Q: The site on this target, a KTSC domain-containing protein, is largely helical, with small nonpolar patches set among acidic and basic side chains. How can a binder cover those patches while accommodating the charges?

The target sequence is: MKREKVESSVIAAVGYDADLKVLELKFTSGACYRYTQVDELLHARLMTAPSLGRFFDREIRDLKPSEQIG

The starting minibinder, 93 residues long, is: GNEDLSPLDPKESVEILVSAGEVHLFETKDGEVEVNNEGIRVDARKLLRFLRRRGIPFRALRDIDGNPEVAFRVPKSKLKAVMREVRKFRIPQ

Modelled complex:
């Protein structure tokens, strides 16, 4: 999955697959995680949020299934 | 993911998110989502009135700072006409 760099102190890059509803996040720490069950609206809200890190913490991190992939 | 803005096929439609008045278009091609910021801000009240009058399903939300967020989906074939109306609600940036 191709990831795009973003302006965040916590998140370095974001990738999204709309068919699979999979979100991949690379953190500034270097860790990479895959989140599933992320629909298009949730992804759009993340990408337009005032703070990607705060949105992720509040709406994704503990609410969606996850797997560390790197 | 079980909440859909519309019964429209995601591949044949465009998701429009207006966050704090800023208009963003999300279009899916081959599983990839392209984002286009229209470079305009719009009045959320006028937008919501328009969506209600046209019977366009929408979600009215708030972002993490409490600003209004409006999400809706339109067919690709109607995007140009819908955006012509949406731009009429433009406000100063």
């Amino acid at each position: 999955m191709k990831r795009e760099k973003v302006e965040s102190s916590v998140i370095a890059a974001v990738g999204y697959d709309a068919d699979l509803k999979v979100l991949e996040l690379k953190f500034t720490s270097g860790a990479c995680y895959r989140y599933t069950q992320v629909d298009e609206l949730l992804h759009a809200r993340l990408m337009t949020a005032p703070s990607l890190g705060r949105f992720f913490d509040r709406e994704i991190r503990d609410l969606k299934p996850s797997e560390q992939i790197g | 993911g079980n909440e859909d803005l519309s019964p429209l096929d995601p591949k044949e439609s465009v998701e429009i998110l207006v966050s704090a008045g800023e208009v963003h278009l999300f279009e899916t091609k081959d599983g990839e989502v392209e984002v286009n910021n229209e470079g305009i801000r719009v009045d959320a009240r006028k937008l919501l009135r328009f969506l209600r009058r046209r019977g366009i399903p929408f979600r009215a939300l708030r972002d993490i700072d409490g600003n209004p967020e409006v999400a809706f989906r339109v067919p690709k074939s109607k995007l140009k006409a819908v955006m012509r109306e949406v731009r009429k609600f433009r406000i100063p940036q």

A: We can compare candidates, each made from the best design so far and judged against it. The structures and binding effects are all computed, not measured, and may be mistaken. Every swap is in the binder.

Q: Consider isoleucine in place of Lys11 and glutamine in place of Ile64. Do they raise, lower, or preserve binding?

A: They are predicted to lower it. Lys11 forms a salt bridge with target Asp19, while Ile64 nestles against target Pro50, Ser51, Arg54, Phe55 and Arg58. The candidate's placement is uncertain, but losing either the charge or the nonpolar contact in these loops could explain the drop.

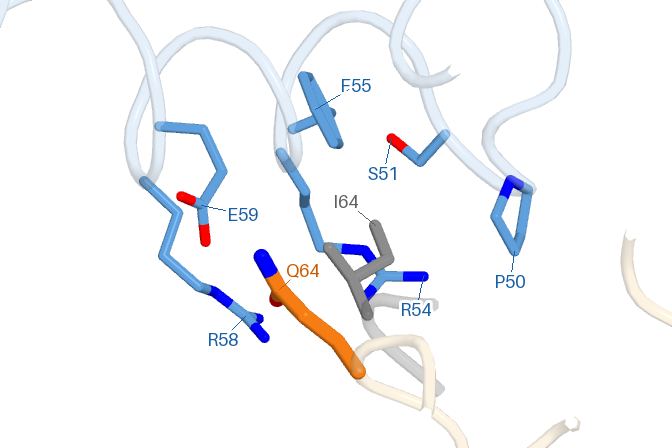
Glutamine in place of Ile64 is overlaid on the earlier pose near target Pro50, Arg54 and Phe55, with the old side chain gray, the new orange and the target's residues blue. Here and below, any dashes link polar atoms that lie close in one sampled model; the text follows the consensus of the predictions, so the two can differ.

Q: Might proline in place of Arg59, with lysine in place of Glu69, bind more poorly?

A: Yes, far poorer binding is expected. Arg59 rests against target Leu41, and Glu69 pairs with target Arg45. Proline may disrupt the binder's fifth strand, and lysine may repel that target arginine.

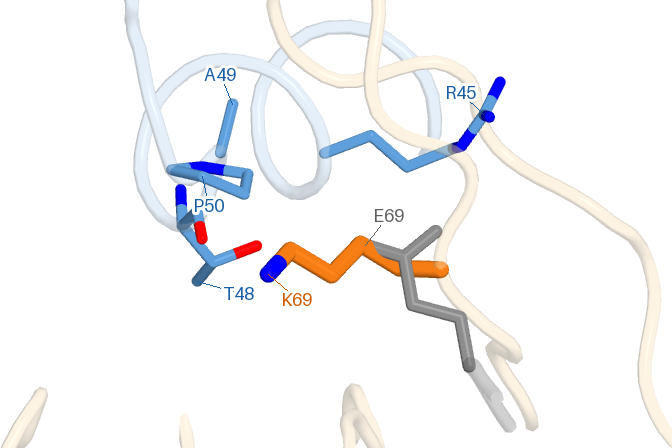
Lysine in place of Glu69 is overlaid near target Arg45, Thr48 and Pro50.

Q: Is methionine in place of Val33, with alanine in place of Ile64, harmful or helpful?

A: Very harmful, by prediction. Val33, on the third strand, touches target Tyr16 and His43. Methionine might crowd that spot, while alanine might leave the patch around target Phe55 uncovered.

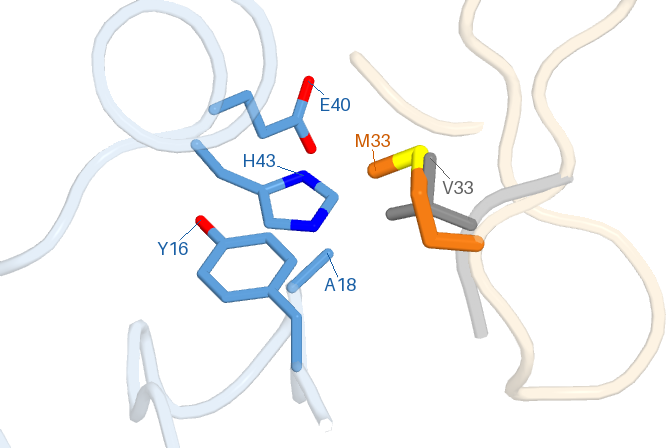
Methionine in place of Val33 is overlaid near target Tyr16 and His43.

Q: Consider glutamine in place of Phe26. What happens to binding?

A: Predicted binding falls sharply. This ring on the second strand covers target Ala44 and Thr48, and a polar amide is probably a poor partner for their methyl groups.

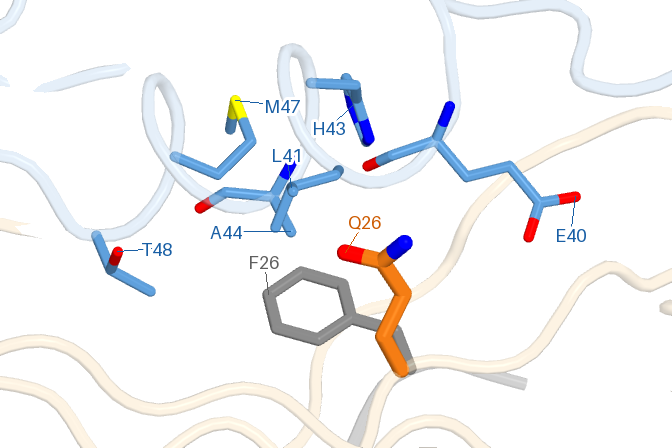
Glutamine in place of Phe26 is overlaid near target Ala44, Met47 and Thr48.

Q: Might alanine in place of Val33, with glutamate in place of Arg73, weaken binding?

A: Yes, a large loss is expected. Alanine offers less surface to target Tyr16 and His43. Arg73, on the sixth strand, forms a salt bridge with target Glu40, which glutamate would probably repel. Either swap could be responsible.

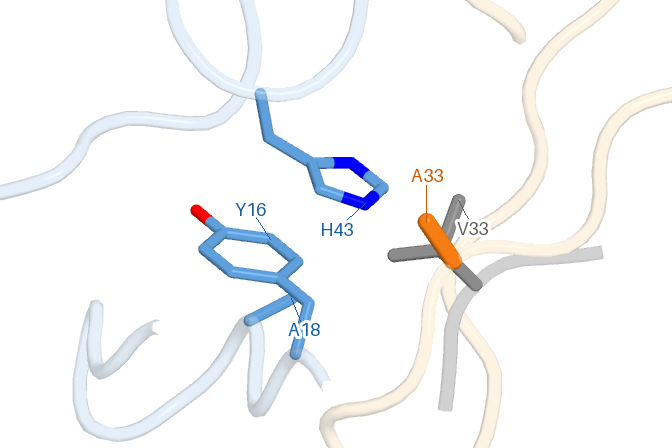
Alanine in place of Val33 is overlaid near target Tyr16, Ala18 and His43.

Q: Is arginine in place of Thr28, with glycine in place of Asp30, harmful or helpful?

A: Helpful, the predictions suggest, and both carry forward. Thr28 only grazes target Ala18 and Glu40, whereas arginine lies against that alanine and forms salt bridges with target Asp19 and Glu40. An unfavorable approach between binder Glu15 and target Glu40 also disappears. Gly30, like the aspartate, hardly meets target Asp19, but removes a negative charge nearby. Both swaps plausibly suit this acidic patch.

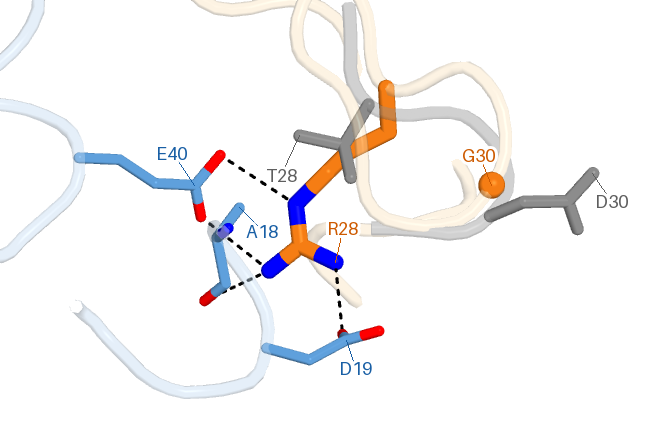
Arginine in place of Thr28 and glycine in place of Asp30 appear with target Ala18, Asp19 and Glu40.

Q: Consider methionine in place of Glu69. Does binding rise, fall, or hold?

A: It is predicted to fall steeply. Methionine cannot keep the sixth strand's salt bridge to target Arg45, so simply removing this charge appears costly.

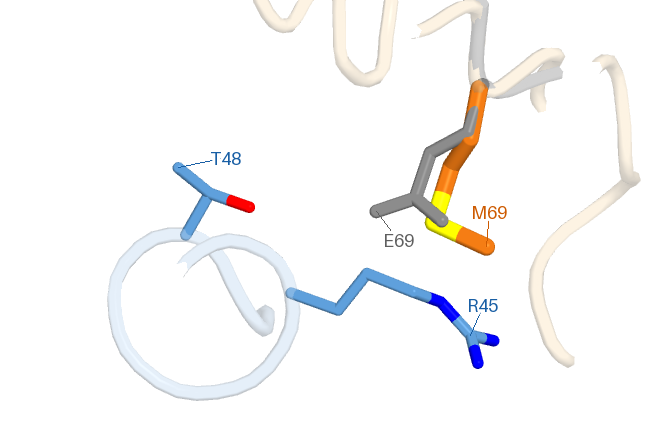
Methionine in place of Glu69 is overlaid near target Arg45 and Thr48.

Q: Might valine in place of Arg59, with histidine in place of Ile64, bind more poorly?

A: Yes, much poorer binding is expected. Valine may not reach target Leu41 as the long arginine does, and histidine's polar ring may fit badly around target Pro50 and Phe55.

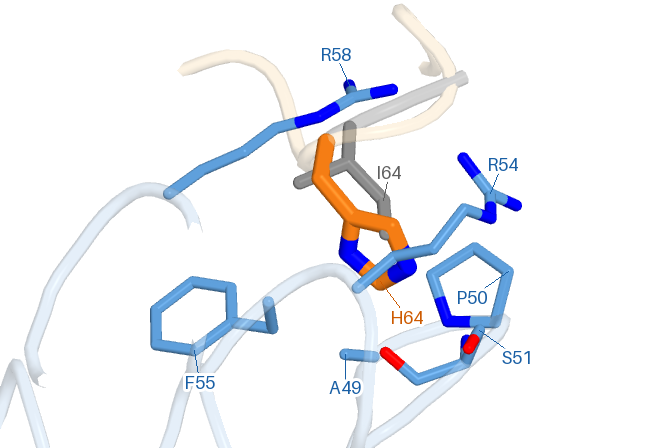
Histidine in place of Ile64 is overlaid near target Pro50, Arg54, Phe55 and Arg58.

Q: Is isoleucine in place of Asp63 harmful or helpful?

A: Very harmful, as modelled. Asp63, on the fifth strand, lies against target Pro50. A nonpolar replacement might seem suitable there, so that contact does not explain the loss.

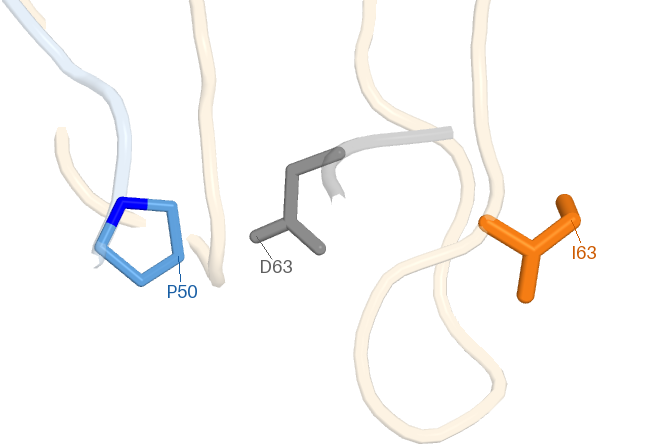
Isoleucine in place of Asp63 is overlaid near target Pro50.

Q: Consider tyrosine in place of Leu17. Does it raise, lower, or preserve binding?

A: It greatly lowers predicted binding. Leu17, on the first strand, fits against target Ala44, Arg45 and Thr48. Tyrosine may be too bulky to sit so close to that helix.

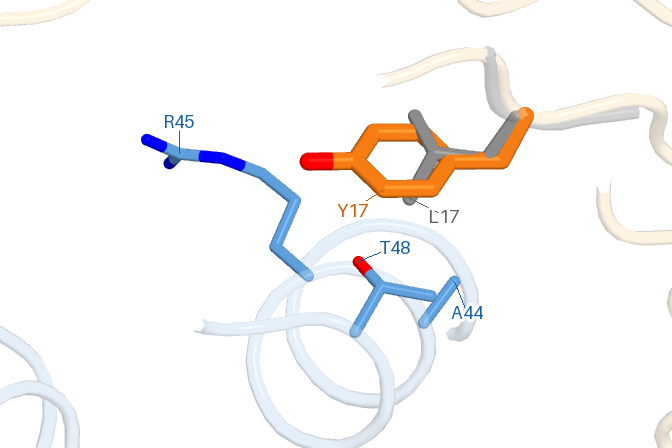
Tyrosine in place of Leu17 is overlaid near target Ala44, Arg45 and Thr48.

Q: Might lysine in place of Pro10, with tyrosine in place of Arg73, weaken binding?

A: Yes, it is expected to be far weaker. Pro10 only brushes target Glu40, though it may shape its own loop. Tyrosine gives up Arg73's salt bridge to that same glutamate.

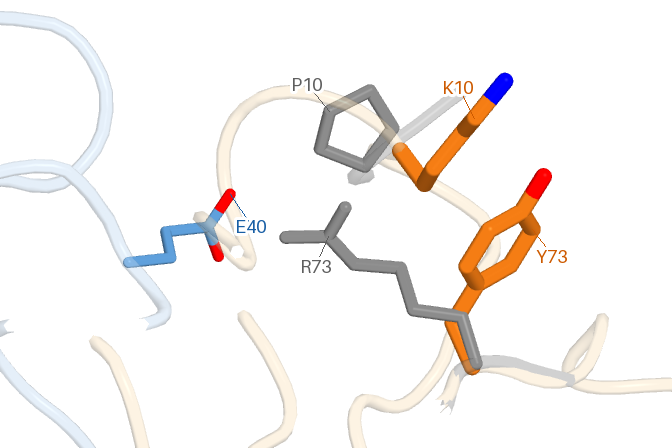
Tyrosine in place of Arg73 and lysine in place of Pro10 are overlaid near target Glu40.

Q: Is glutamine in place of His24, with valine in place of Glu69, harmful or helpful?

A: Strongly harmful, by prediction. His24, on the second strand, leans on target Thr48, and valine cannot pair with target Arg45. The lost charge could suffice, as the methionine candidate suggests, leaving glutamine's effect unknown.

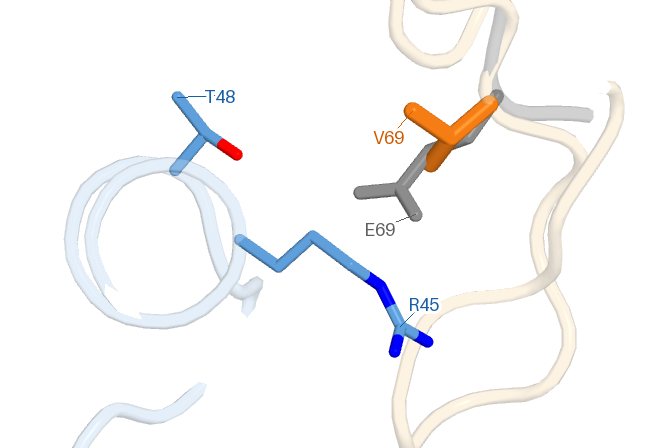
Valine in place of Glu69 is overlaid near target Arg45 and Thr48.

Q: Consider alanine in place of Glu32 and tyrosine in place of Arg73. How does binding respond?

A: Computed binding drops sharply. Glu32, on the third strand, has little contact with target Tyr16. Suspicion falls on the lost bridge to target Glu40, although tyrosine again comes with another swap.

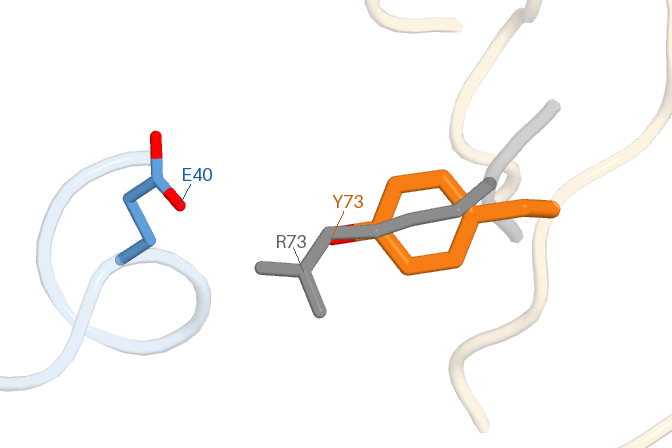
Tyrosine in place of Arg73 appears with target Glu40.

Q: Might glutamine in place of Lys11, with aspartate in place of Arg59, bind more poorly?

A: Yes, a large decline is expected. Glutamine lacks the charge that pairs with target Asp19, and a short, charged aspartate seems ill suited to covering target Leu41.

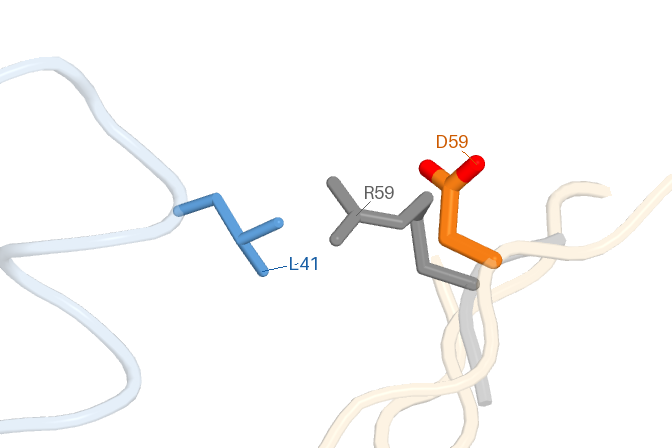
Aspartate in place of Arg59 appears with target Leu41.

Q: Is leucine in place of Arg73 harmful or helpful?

A: Very harmful, according to the prediction. Here the position changes alone, strengthening the inference that its salt bridge with target Glu40 matters.

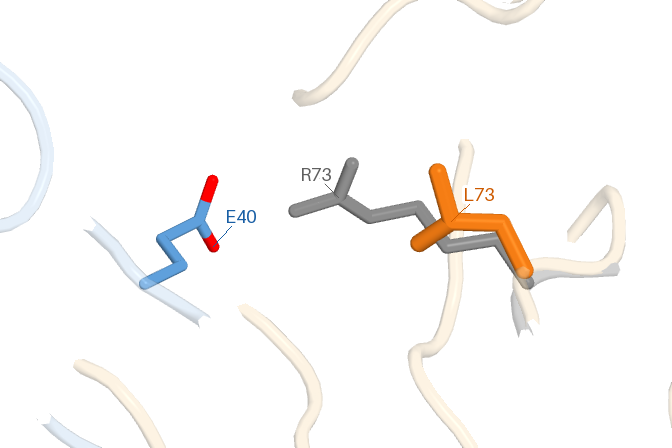
Leucine in place of Arg73 is overlaid near target Glu40.

Q: Consider serine in place of Gly31 and valine in place of Ile64. Do they raise, lower, or preserve binding?

A: They raise predicted binding greatly, and both join the best design so far. Ser31 keeps its loop's backbone hydrogen bond with target Ala18 and adds contact with target Asp19. Val64 still meets target Pro50, Arg54, Phe55 and Arg58, and now has backbone hydrogen bonds to both arginines, previously only to Arg58. The smaller side chain may let its loop settle better, but credit cannot be divided between the swaps.

Elsewhere, binder Glu15 and Arg28 gain packing against target Leu41 and Glu40, respectively, while binder Val33 loses touch with target His43.

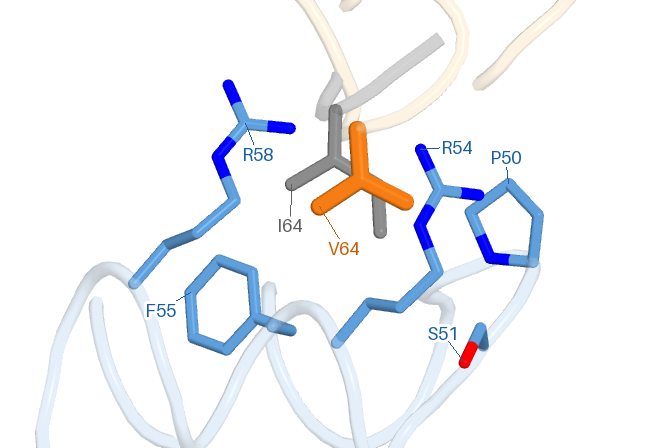
Valine in place of Ile64 appears with target Pro50, Arg54, Phe55 and Arg58.

Q: Might serine in place of Phe26, with lysine in place of Leu61, weaken binding?

A: Yes, far weaker binding is expected. Serine scarcely reaches target Ala44 and leaves target Thr48. Leu61, on the fifth strand, rests against target Arg45, where lysine brings a like charge, as binder Arg59 now does too. Despite small gains elsewhere, binder Arg62 loses its backbone hydrogen bond to target Arg45, and binder Asp63 and Val64 part from target Pro50. Lost packing and repulsion may both contribute.

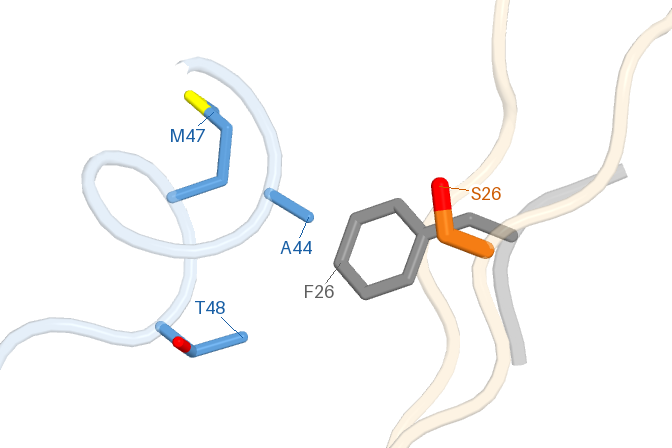
Serine in place of Phe26 appears with target Ala44, Met47 and Thr48.

Q: Is histidine in place of Val35 harmful or helpful?

A: Helpful, by prediction, and it is kept. Val35, on the third strand, makes no consistent target contact, while histidine lightly touches target Met47 and Thr48. Binder Phe26 also gains contact with that methionine, so the benefit may be partly indirect.

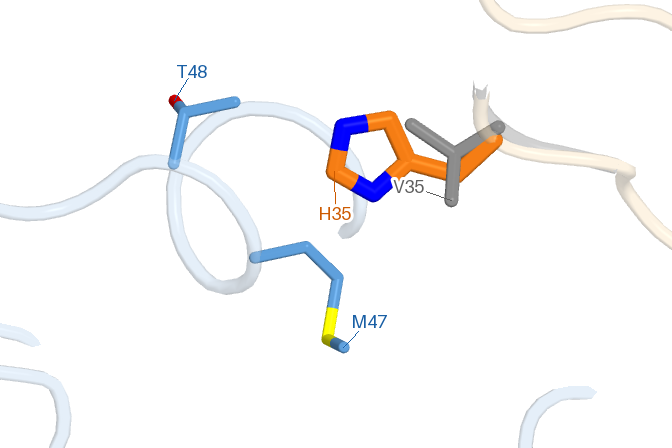
Histidine in place of Val35 appears with target Met47 and Thr48.

Q: Which design is best overall?

A: The one carrying Arg28, Gly30, Ser31, His35 and Val64. It is predicted to bind far better than the start, with a confidently modelled interface.

Its sequence is: GNEDLSPLDPKESVEILVSAGEVHLFERKGSEVEHNNEGIRVDARKLLRFLRRRGIPFRALRDVDGNPEVAFRVPKSKLKAVMREVRKFRIPQ

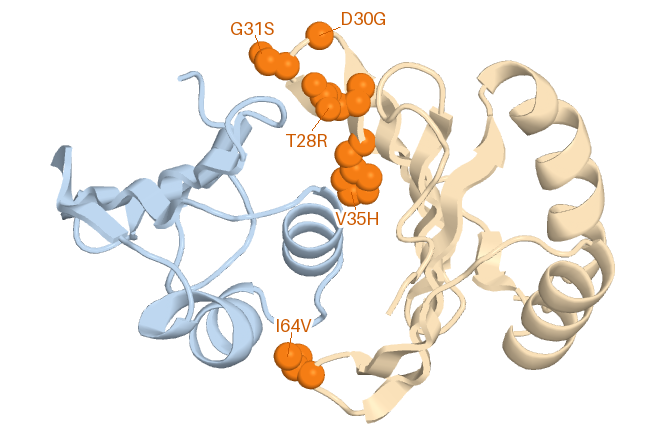
The whole final complex shows the target in pale blue and the binder in pale orange, with side chains that differ from the start as orange spheres.

Q: What does this target want from a binder?

A: The predictions favor a fitted nonpolar center surrounded by matched charges. Binder Leu17 and Phe26 cover the target helix around Ala44 and Thr48, with binder His35 at the edge. An acid at binder position 69 answers target Arg45, while arginines at 73 and 28 meet target Glu40, the latter also reaching target Asp19.

On the less direct evidence of paired swaps, they favor a compact, branched nonpolar residue at binder position 64, small residues at 30 and 31, and keeping Lys11, Val33, Arg59 and Leu61. They argue against removing the binder's charges at 69 or 73, or placing a polar side chain at 26, tyrosine at 17, isoleucine at 63, or a new positive charge beside target Arg45.